Fitting a nanobody to a helical face of a TetR family regulator

The chemical problem at this site is that oily and charged groups lie side by side. Its helices display alanine, leucine and phenylalanine, while arginines and an aspartate line the edges, so a binder has to cover the former and still accommodate the latter. Our target is a TetR family transcriptional regulator C-terminal domain-containing protein from Streptomyces, and our binder is a nanobody. All the structures are computed, and every effect on binding is an estimate that no experiment has tested.

Here is the target: MSVEDLVKATGVKPGSLYSAVNTAIENAAEDDEAAAVVRGHLARLERCMTHALENAARRGRVRASLDCSGSAKLLVATCQGLMVVGKADPDEKLLRAIVDNAFLALV

And here is the starting nanobody: QVQLVESGGGVVQAGGSLRLSCAASGSDISSEPIAWYRQAPGNVRRLVAAIGGTTGKANYEDSVRGRFTISRDNAENTVSLQMNSLKPEDTAIYYCNVLSLLHIFSPELESWGQGTQVTVSS

Backbone model:
């Protein structure tokens, strides 16, 4: 399930969608179904990212010795963090610096 | 989408230097992360160096670290690769491109310039 799918299903702006996902995570102990949906989404994104990084490493686009699974976890967490930081502090220089450092780590 | 043209290649003896240039026309690359790649015969096109769009931070593949320097000239809308202490194994066609997650996830959307040949003779 993508962010775009959630926006279509709820009609909520992307920033508000991110708040809704965080609220579901915060209520995980009280709502196992919501927690499982979020866990499943993150796991699918991580597997997709791992596969893409493995392909990129074979194609020479990232470091050949890259820990693709570990880097996928970091990139997924970074993407979630960018949405939180961007909502709280929409400083383009800050956000671009985060992205730059994330990409440079893959070299 | 962004048209990048590589230049500055040539033939040089081992130990020599060359400076490659990556120029954009019709598009501003001053805040785009840019990478240099190289392709030796029979091999895939492989990342050599990258420079961040905003931070100006650079990173390098291990075999070129300390010998190559990537830099940005926003006034000229170019990115350069200074190559010092060249070795025969640096012989390749060199390409520049935008460094993007789109290229990682959608390799069919990659587009490449003609590249610039670097030949290092022993």
């Amino acid at each position: 399930m993508s962010v775009e799918d959630l926006v279509k299903a709820t009609g909520v702006k992307p920033g508000s969608l991110y708040s809704a996902v965080n609220t579901a995570i915060e209520n995980a102990a009280e709502d196992d179904e919501a927690a499982a949906v979020v866990r499943g989404h993150l796991a699918r994104l991580e597997r997709c990212m791992t596969h893409a990084l493995e392909n990129a490493a074979r194609r020479g686009r990232v470091r050949a010795s890259l820990d693709c699974s570990g880097s996928a976890k970091l990139l997924v967490a970074t993407c979630q963090g960018l949405m939180v930081v961007g909502k709280a502090d929409p400083d383009e220089k800050l956000l671009r610096a985060i992205v730059d450092n994330a990409f440079l780590a893959l070299v | 989408q962004v048209q990048l043209v590589e230049s500055g290649g040539g033939v040089v003896q081992a130990g020599g230097s060359l400076r490659l240039s990556c120029a954009a026309s019709g598009s501003d690359i001053s805040s785009e992360p840019i990478a240099w790649y190289r392709q030796a015969p029979g091999n895939v096109r492989r990342l050599v160096a990258a420079i961040g769009g905003t931070t100006g931070k650079a990173n390098y593949e291990d075999s070129v670290r300390g010998r190559f320097t990537i830099s940005r000239d926003n006034a000229e809308n170019t990115v350069s690769l200074q190559m010092n202490s060249l070795k025969p194994e640096d012989t390749a066609i060199y390409y520049c491109n935008v460094l993007s997650l789109l290229h990682i996830f959608s390799p069919e959307l990659e587009s490449w310039g003609q590249g610039t040949q670097v030949t290092v003779s022993s």

Numbering runs sequentially along each chain, without an antibody scheme. At the outset, the nanobody's CDR3 loop lies against target Met49, Ala52, Arg59 and Phe103, its CDR2 meets the helix carrying target Asp100, and its framework rests on target Arg59 to Arg61. Substitutions are always in the nanobody, and we compare each design with the reference, the best one so far.

Design 1. We begin with arginine in place of Gly53, whose CDR2 backbone hydrogen-bonds to target Asp100, and aspartate in place of Ile104, which in CDR3 rests on target Ala52 and bonds through its backbone to target Arg59. Introducing the pair sharply decreases predicted affinity. No reliable pose emerges. Burying a carboxylate may be costly, but the arginine could also be responsible.

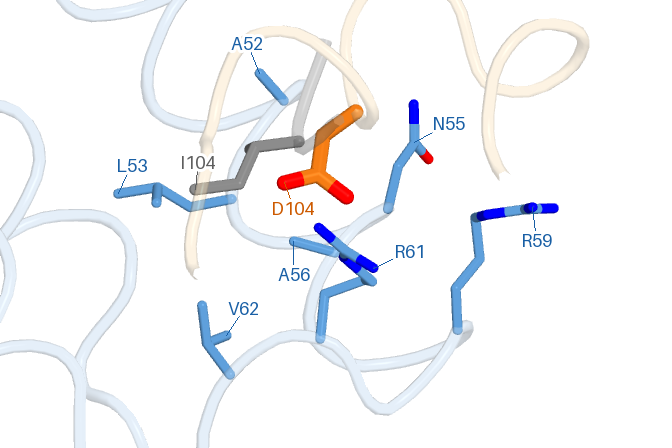
Aspartate in place of Ile104 near target Ala52, Ala56 and Arg59, with the old side chain gray, the new one orange and target residues blue. Here and below, any dashes link polar atoms that lie close in one sampled model; a bond that most other predictions lack is treated as absent in the text.

Design 2. Next comes leucine in place of CDR2 Ile51, which grazes target Leu104, with tyrosine in place of Ile104, the contact to target Ala52. With these applied, binding is expected to be reduced. Leucine remains peripheral, while tyrosine reaches target Ala56, Val62, Phe103 and Leu106, and binder Glu110 loses its salt bridge to target Arg59. The bulky ring probably displaces the loop, though it is not tested alone.

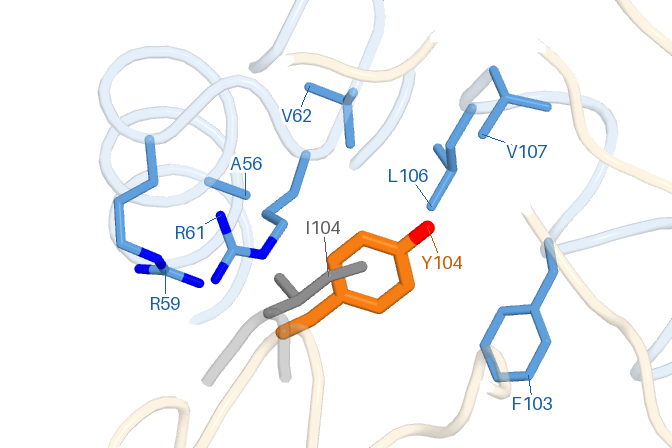
Tyrosine in place of Ile104, with target Ala56, Val62, Phe103 and Leu106.

Design 3. Now we have isoleucine in place of Leu101, a CDR3 residue lying on target Phe103, and again aspartate in place of Ile104, beside target Ala52. When both enter the reference, predicted binding declines steeply. Again the model cannot settle on a pose. The aspartate shared with design 1 is the natural suspect, since this patch offers mostly hydrocarbon.

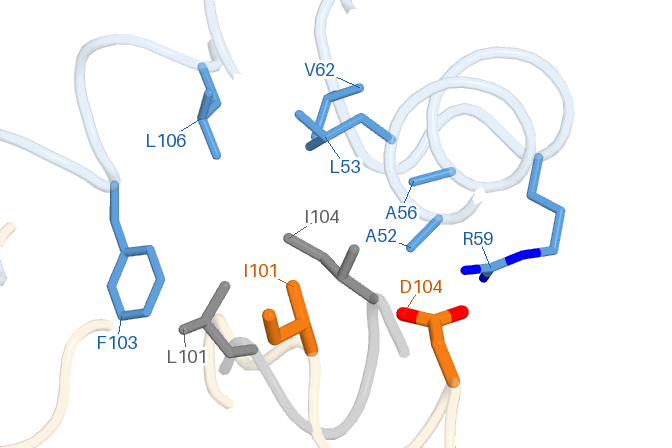
Aspartate in place of Ile104 and isoleucine in place of Leu101, laid onto the earlier design's pose near target Ala52 and Phe103.

Design 4. Consider leucine alone in place of Ile104, the side chain against target Ala52. The prediction reads as probably a neutral change. Leucine makes light contact with target Ala52, Leu53, Ala56 and Val62, suggesting that an aliphatic group of this size suffices. We still keep the starting design.

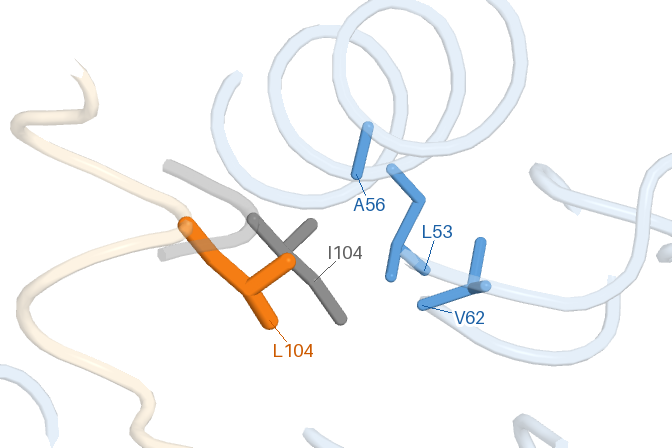
Leucine in place of Ile104 near target Leu53, Ala56 and Val62, with the old binder laid onto the new pose.

Design 5. Here we have aspartate in place of Gly52, which sits in CDR2 just within reach of target Asp100 and Leu104. Compared with the reference, this produces equivalent predicted binding. The aspartate lies on target Leu104, close to the like charge of target Asp100, and neighboring backbone bonds to that residue disappear. A new salt bridge from binder Glu32 to target Arg96 may compensate.

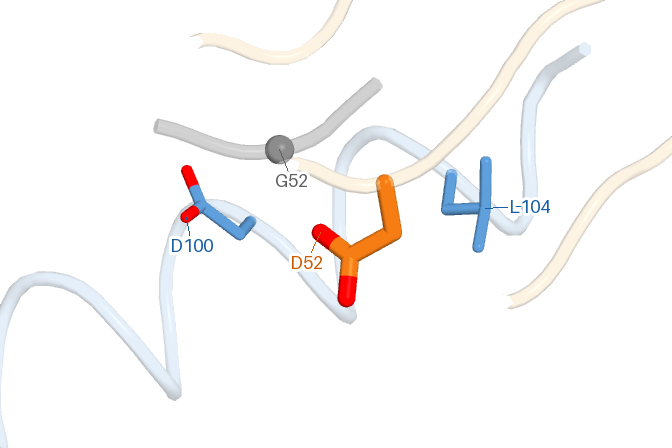
Aspartate in place of Gly52, with target Asp100 and Leu104.

Design 6. Take alanine in place of CDR2 Asn59, which bonds to the backbone of target Leu104 and touches target Val107, plus phenylalanine in place of CDR3 His103, which brushes target Arg59. Introducing them leaves predicted affinity essentially unchanged. Alanine keeps the valine contact without the hydrogen bond, and the phenylalanine's backbone bonds to target Arg59. Either these balance or neither matters much.

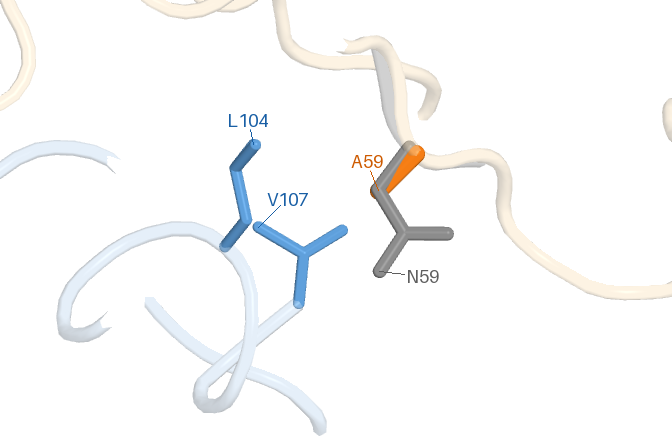
Alanine in place of Asn59, with target Leu104 and Val107.

Design 7. This design has methionine in place of CDR1 Ser31, at the fringe of target Arg96, and tyrosine in place of CDR2 Lys57, which hydrogen-bonds to target Asn101. With both applied, modeled binding is maintained. Methionine meets target Lys93 and tyrosine meets target Leu104, while binder Thr55 loses its bonds to target Asp100. New packing apparently offsets lost polar contacts.

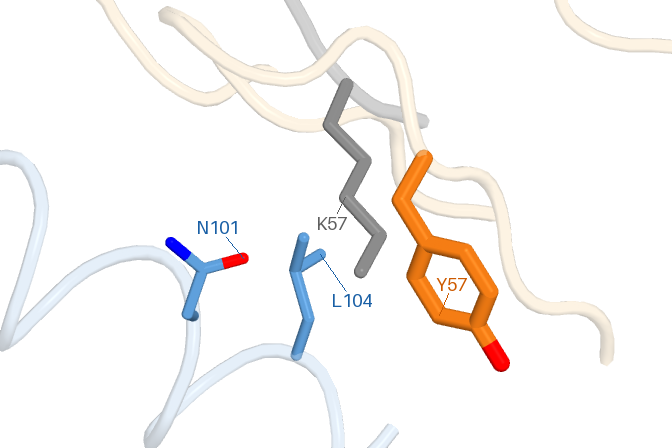
Tyrosine in place of Lys57, with target Asn101 and Leu104.

Design 8. We turn to lysine in place of Gly52, near target Asp100 and Leu104, and glutamine in place of CDR3 Pro107, which leans on target Arg59. When they are introduced, predicted binding declines. Lysine bonds to target Asn101, but the pose shifts, CDR2 backbone bonds to target Asp100 are lost, and glutamine hardly reaches the arginine. Design 5 tolerates losing those bonds, so the lysine's length or the missing proline may matter more.

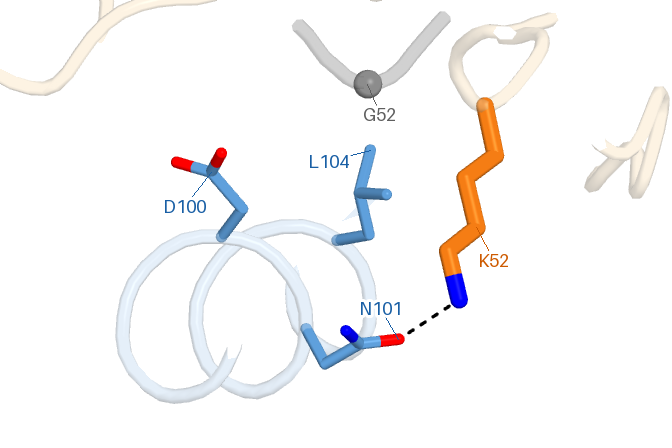
Lysine in place of Gly52, with target Asp100, Asn101 and Leu104.

Design 9. Consider tryptophan in place of Leu101, whose partner is target Phe103. The model marks this as probably a better binder. The indole spreads across target Leu75, Ala102, Phe103 and Leu106, likely filling a hydrophobic hollow that leucine only enters. That appears to outweigh the loss of CDR2 backbone bonds to target Asp100. This design becomes our reference.

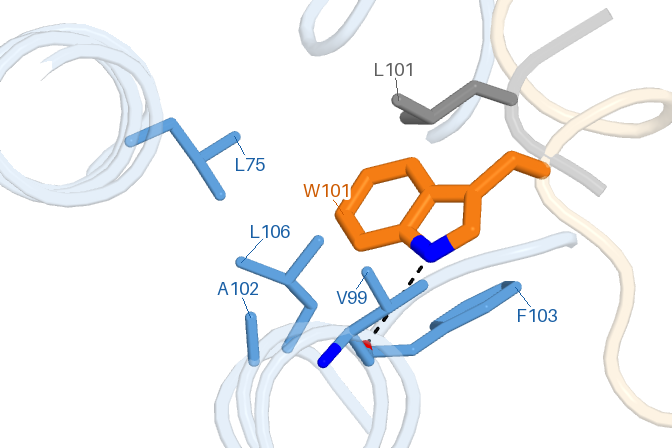
Tryptophan in place of Leu101, with target Leu75, Val99, Ala102, Phe103 and Leu106.

Design 10. Now comes leucine in place of CDR1 Pro33, which touches target Asp100, and leucine in place of Trp101, in that hollow. Against the reference, the pair produces equivalent predicted binding. Binder Leu101 contacts target Met49 and Phe103, while binder Leu33 covers target Phe103 and Leu104, perhaps making up for the indole. The reference stays.

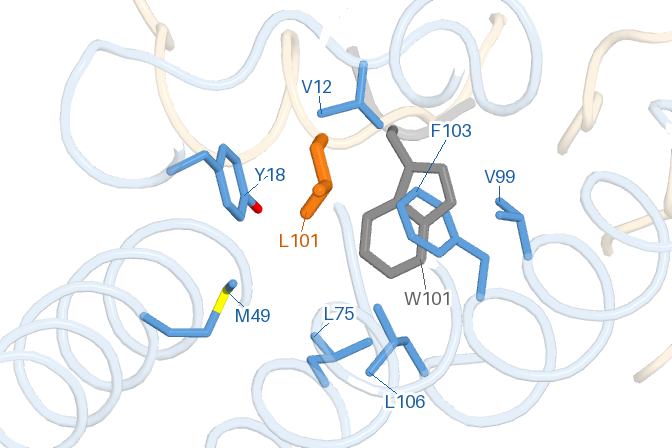
Leucine in place of Trp101, with target Met49, Leu75, Phe103 and Leu106.

Design 11. Next is phenylalanine in place of CDR2 Ala50, which just reaches target Val107. Introducing it decreases predicted affinity. The ring gains target Phe103, Leu104 and Val107, yet binder Ile104 leaves target Ala52 and Ala56, and binder Tyr37 leaves target Arg61. Bulk here probably acts as a wedge, prying other contacts apart.

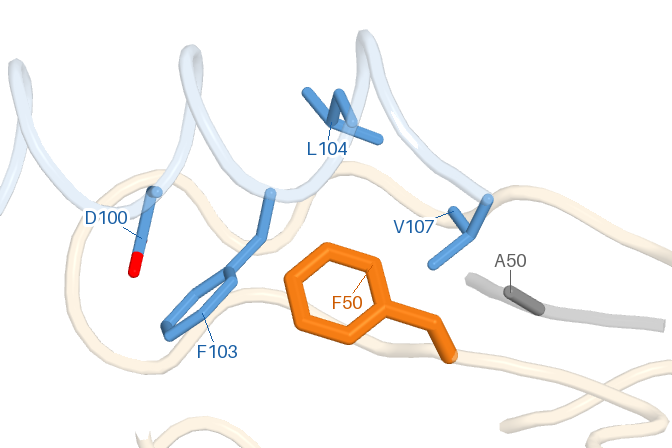
Phenylalanine in place of Ala50, with target Phe103, Leu104 and Val107.

Design 12. We pair threonine in place of Pro33, against target Asp100, with glutamine in place of His103, which now skims target Arg61. With these applied, binding is predicted to be reduced. Threonine touches target Phe103 and glutamine bonds to target Arg61, but binder Arg45 loses its backbone bond to that arginine, and binder Ile104 leaves target Ala52. Those losses may dominate, though we cannot assign them to either substitution.

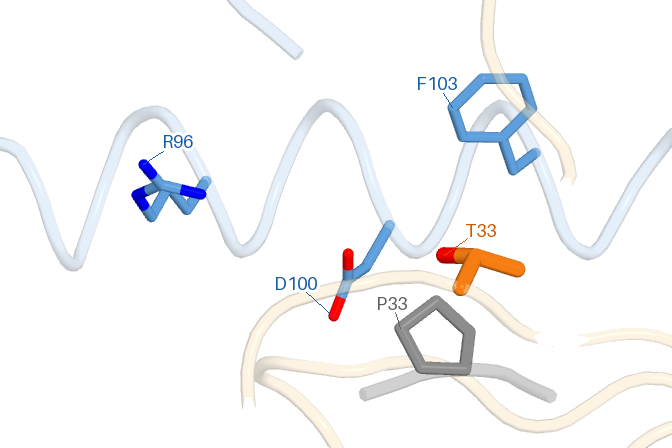
Threonine in place of Pro33, with target Arg96, Asp100 and Phe103.

Design 13. Take phenylalanine in place of Lys57, which has no lasting target contact in this reference. When it is introduced, predicted binding holds steady. The ring finds no partner either, which probably explains the indifference.

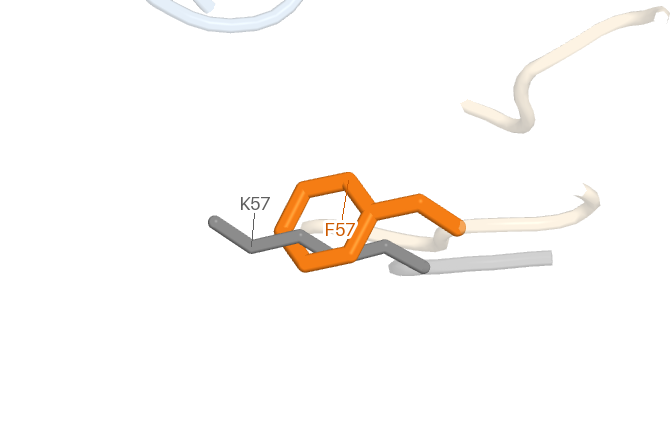
Phenylalanine in place of Lys57, with no target residue close enough to be drawn.

Design 14. Here is aspartate in place of Ser31, at the edge of target Arg96. The prediction is probably a neutral change. Its backbone bonds to the arginine, but no salt bridge appears. At the rim, competition from water may make such a bond worth little.

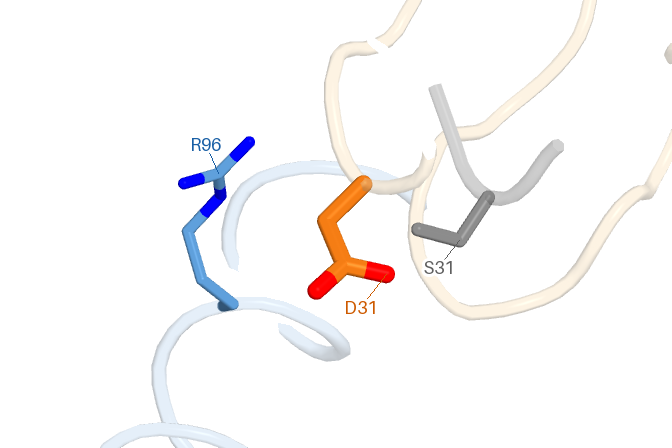
Aspartate in place of Ser31, with target Arg96.

Design 15. Now we have tyrosine in place of CDR3 Phe105, which lies on target Met49 and Ala52. Compared with the reference, it produces looser predicted binding. Tyrosine keeps both partners, but binder Trp101 loses target Ala102 and binder Ile104 loses target Phe103. The hydroxyl may suit this nonpolar surface poorly and nudge the loop.

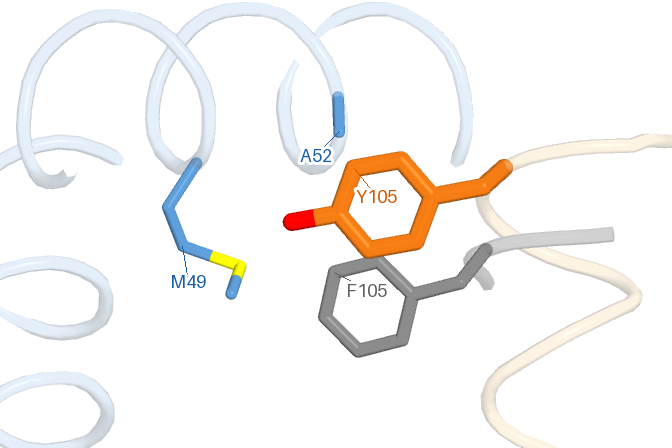
Tyrosine in place of Phe105, with target Met49 and Ala52.

Design 16. This design has threonine in place of Ser31, beside target Arg96, and leucine in place of Trp101, which spans target Leu75 to Leu106 across the hollow. Introducing both decreases predicted affinity. Threonine stays marginal, and leucine reaches only target Met1 and Phe103. The likely cost is the vacated hollow, this time without binder Leu33 to compensate.

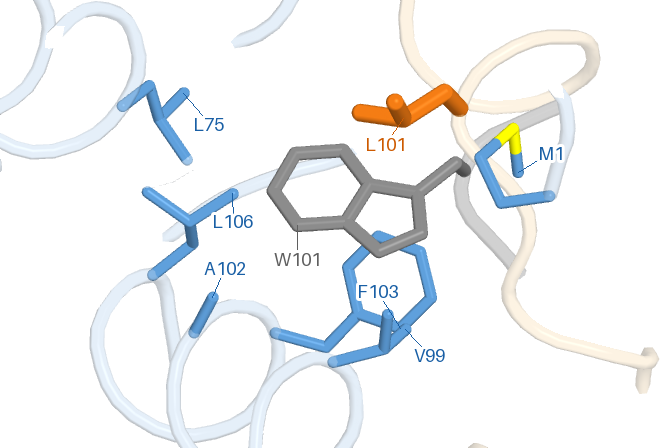
Leucine in place of Trp101, with target Met1, Leu75, Phe103 and Leu106.

Design 17. Next is tyrosine in place of Trp101, the partner of target Leu75, Ala102, Phe103 and Leu106. With it applied, predicted binding is greatly reduced. Tyrosine lies on target Asp5 and Phe103, binder Ile104 leaves target Ala52, and binder Glu110 loses its salt bridge to target Arg59. Aromaticity is evidently insufficient, and the hydroxyl or ring shape may be a poor fit.

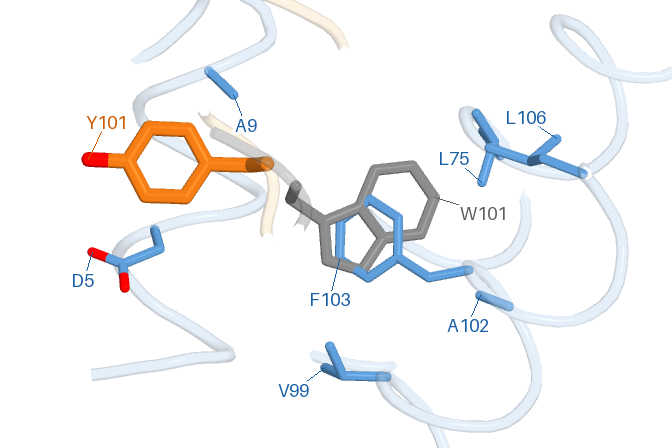
Tyrosine in place of Trp101, with target Asp5, Leu75, Phe103 and Leu106.

Design 18. We combine serine in place of Gly53, currently without a stable contact, and asparagine in place of CDR3 Leu99, which touches target Phe103. When they are introduced, predicted binding improves. Serine bonds to target Asp100 through both backbone and side chain. Asparagine makes no lasting contact, but binder Ser100 now meets target Phe103. A small donor plausibly suits the carboxylate, although neither substitution is isolated. Both carry forward into the new reference.

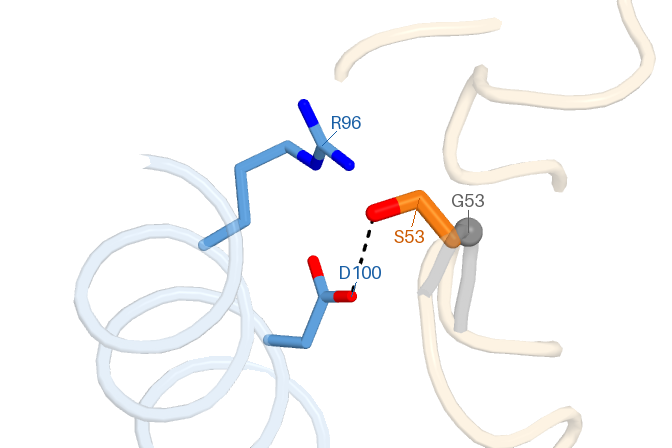
Serine in place of Gly53 near target Arg96 and Asp100, with the old binder laid onto the new pose.

Design 19. Consider phenylalanine in place of Lys57, which in this reference bonds to target Asn101. The model calls it probably a neutral change. The ring only brushes target Asn101 and Leu104, suggesting that the lysine's bond contributes little. We keep the reference.

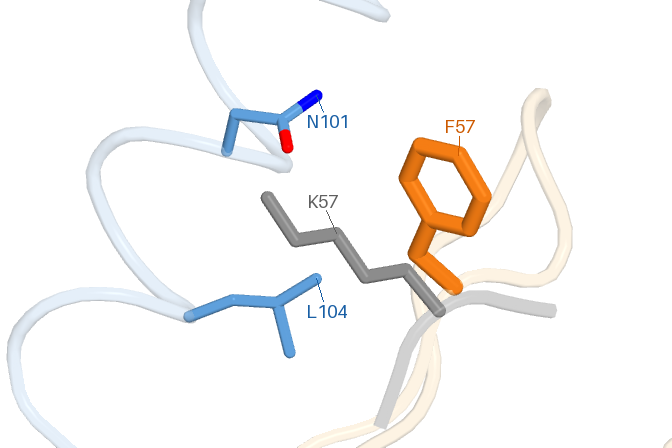
Phenylalanine in place of Lys57, with target Asn101 and Leu104.

The best overall is design 18, carrying serine in place of Gly53, asparagine in place of Leu99 and tryptophan in place of Leu101. It is predicted to bind far better than the start, with moderate confidence in the modeled interface.

Its sequence is: QVQLVESGGGVVQAGGSLRLSCAASGSDISSEPIAWYRQAPGNVRRLVAAIGSTTGKANYEDSVRGRFTISRDNAENTVSLQMNSLKPEDTAIYYCNVNSWLHIFSPELESWGQGTQVTVSS

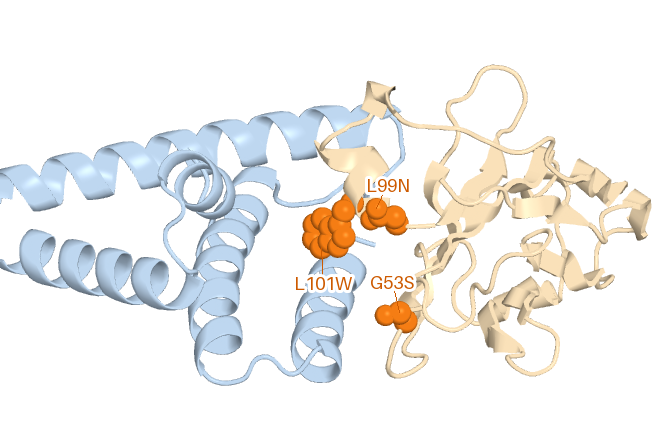
The whole final complex, with the target pale blue, the binder pale orange and side chains that differ from the start as orange spheres.

So what does this target want? The predictions favor a hydrophobic CDR3: tryptophan at binder position 101 for the hollow around target Phe103, isoleucine or leucine at 104 against target Ala52 and Ala56, and phenylalanine at 105. Around that core, they favor a small hydrogen-bond donor at binder position 53 facing target Asp100, seen here together with asparagine at 99. The best model also keeps binder Glu110 paired with target Arg59 and Arg61, and the framework backbone bonded to target Gly60 and Arg61. Binder positions 31 and 57 appear permissive. The predictions argue against tyrosine at binder positions 101 and 105, bulk at 50 and, on evidence from paired substitutions, aspartate or tyrosine at 104. An added contact seems to help little if it costs CDR3 its seat on the hydrophobic face.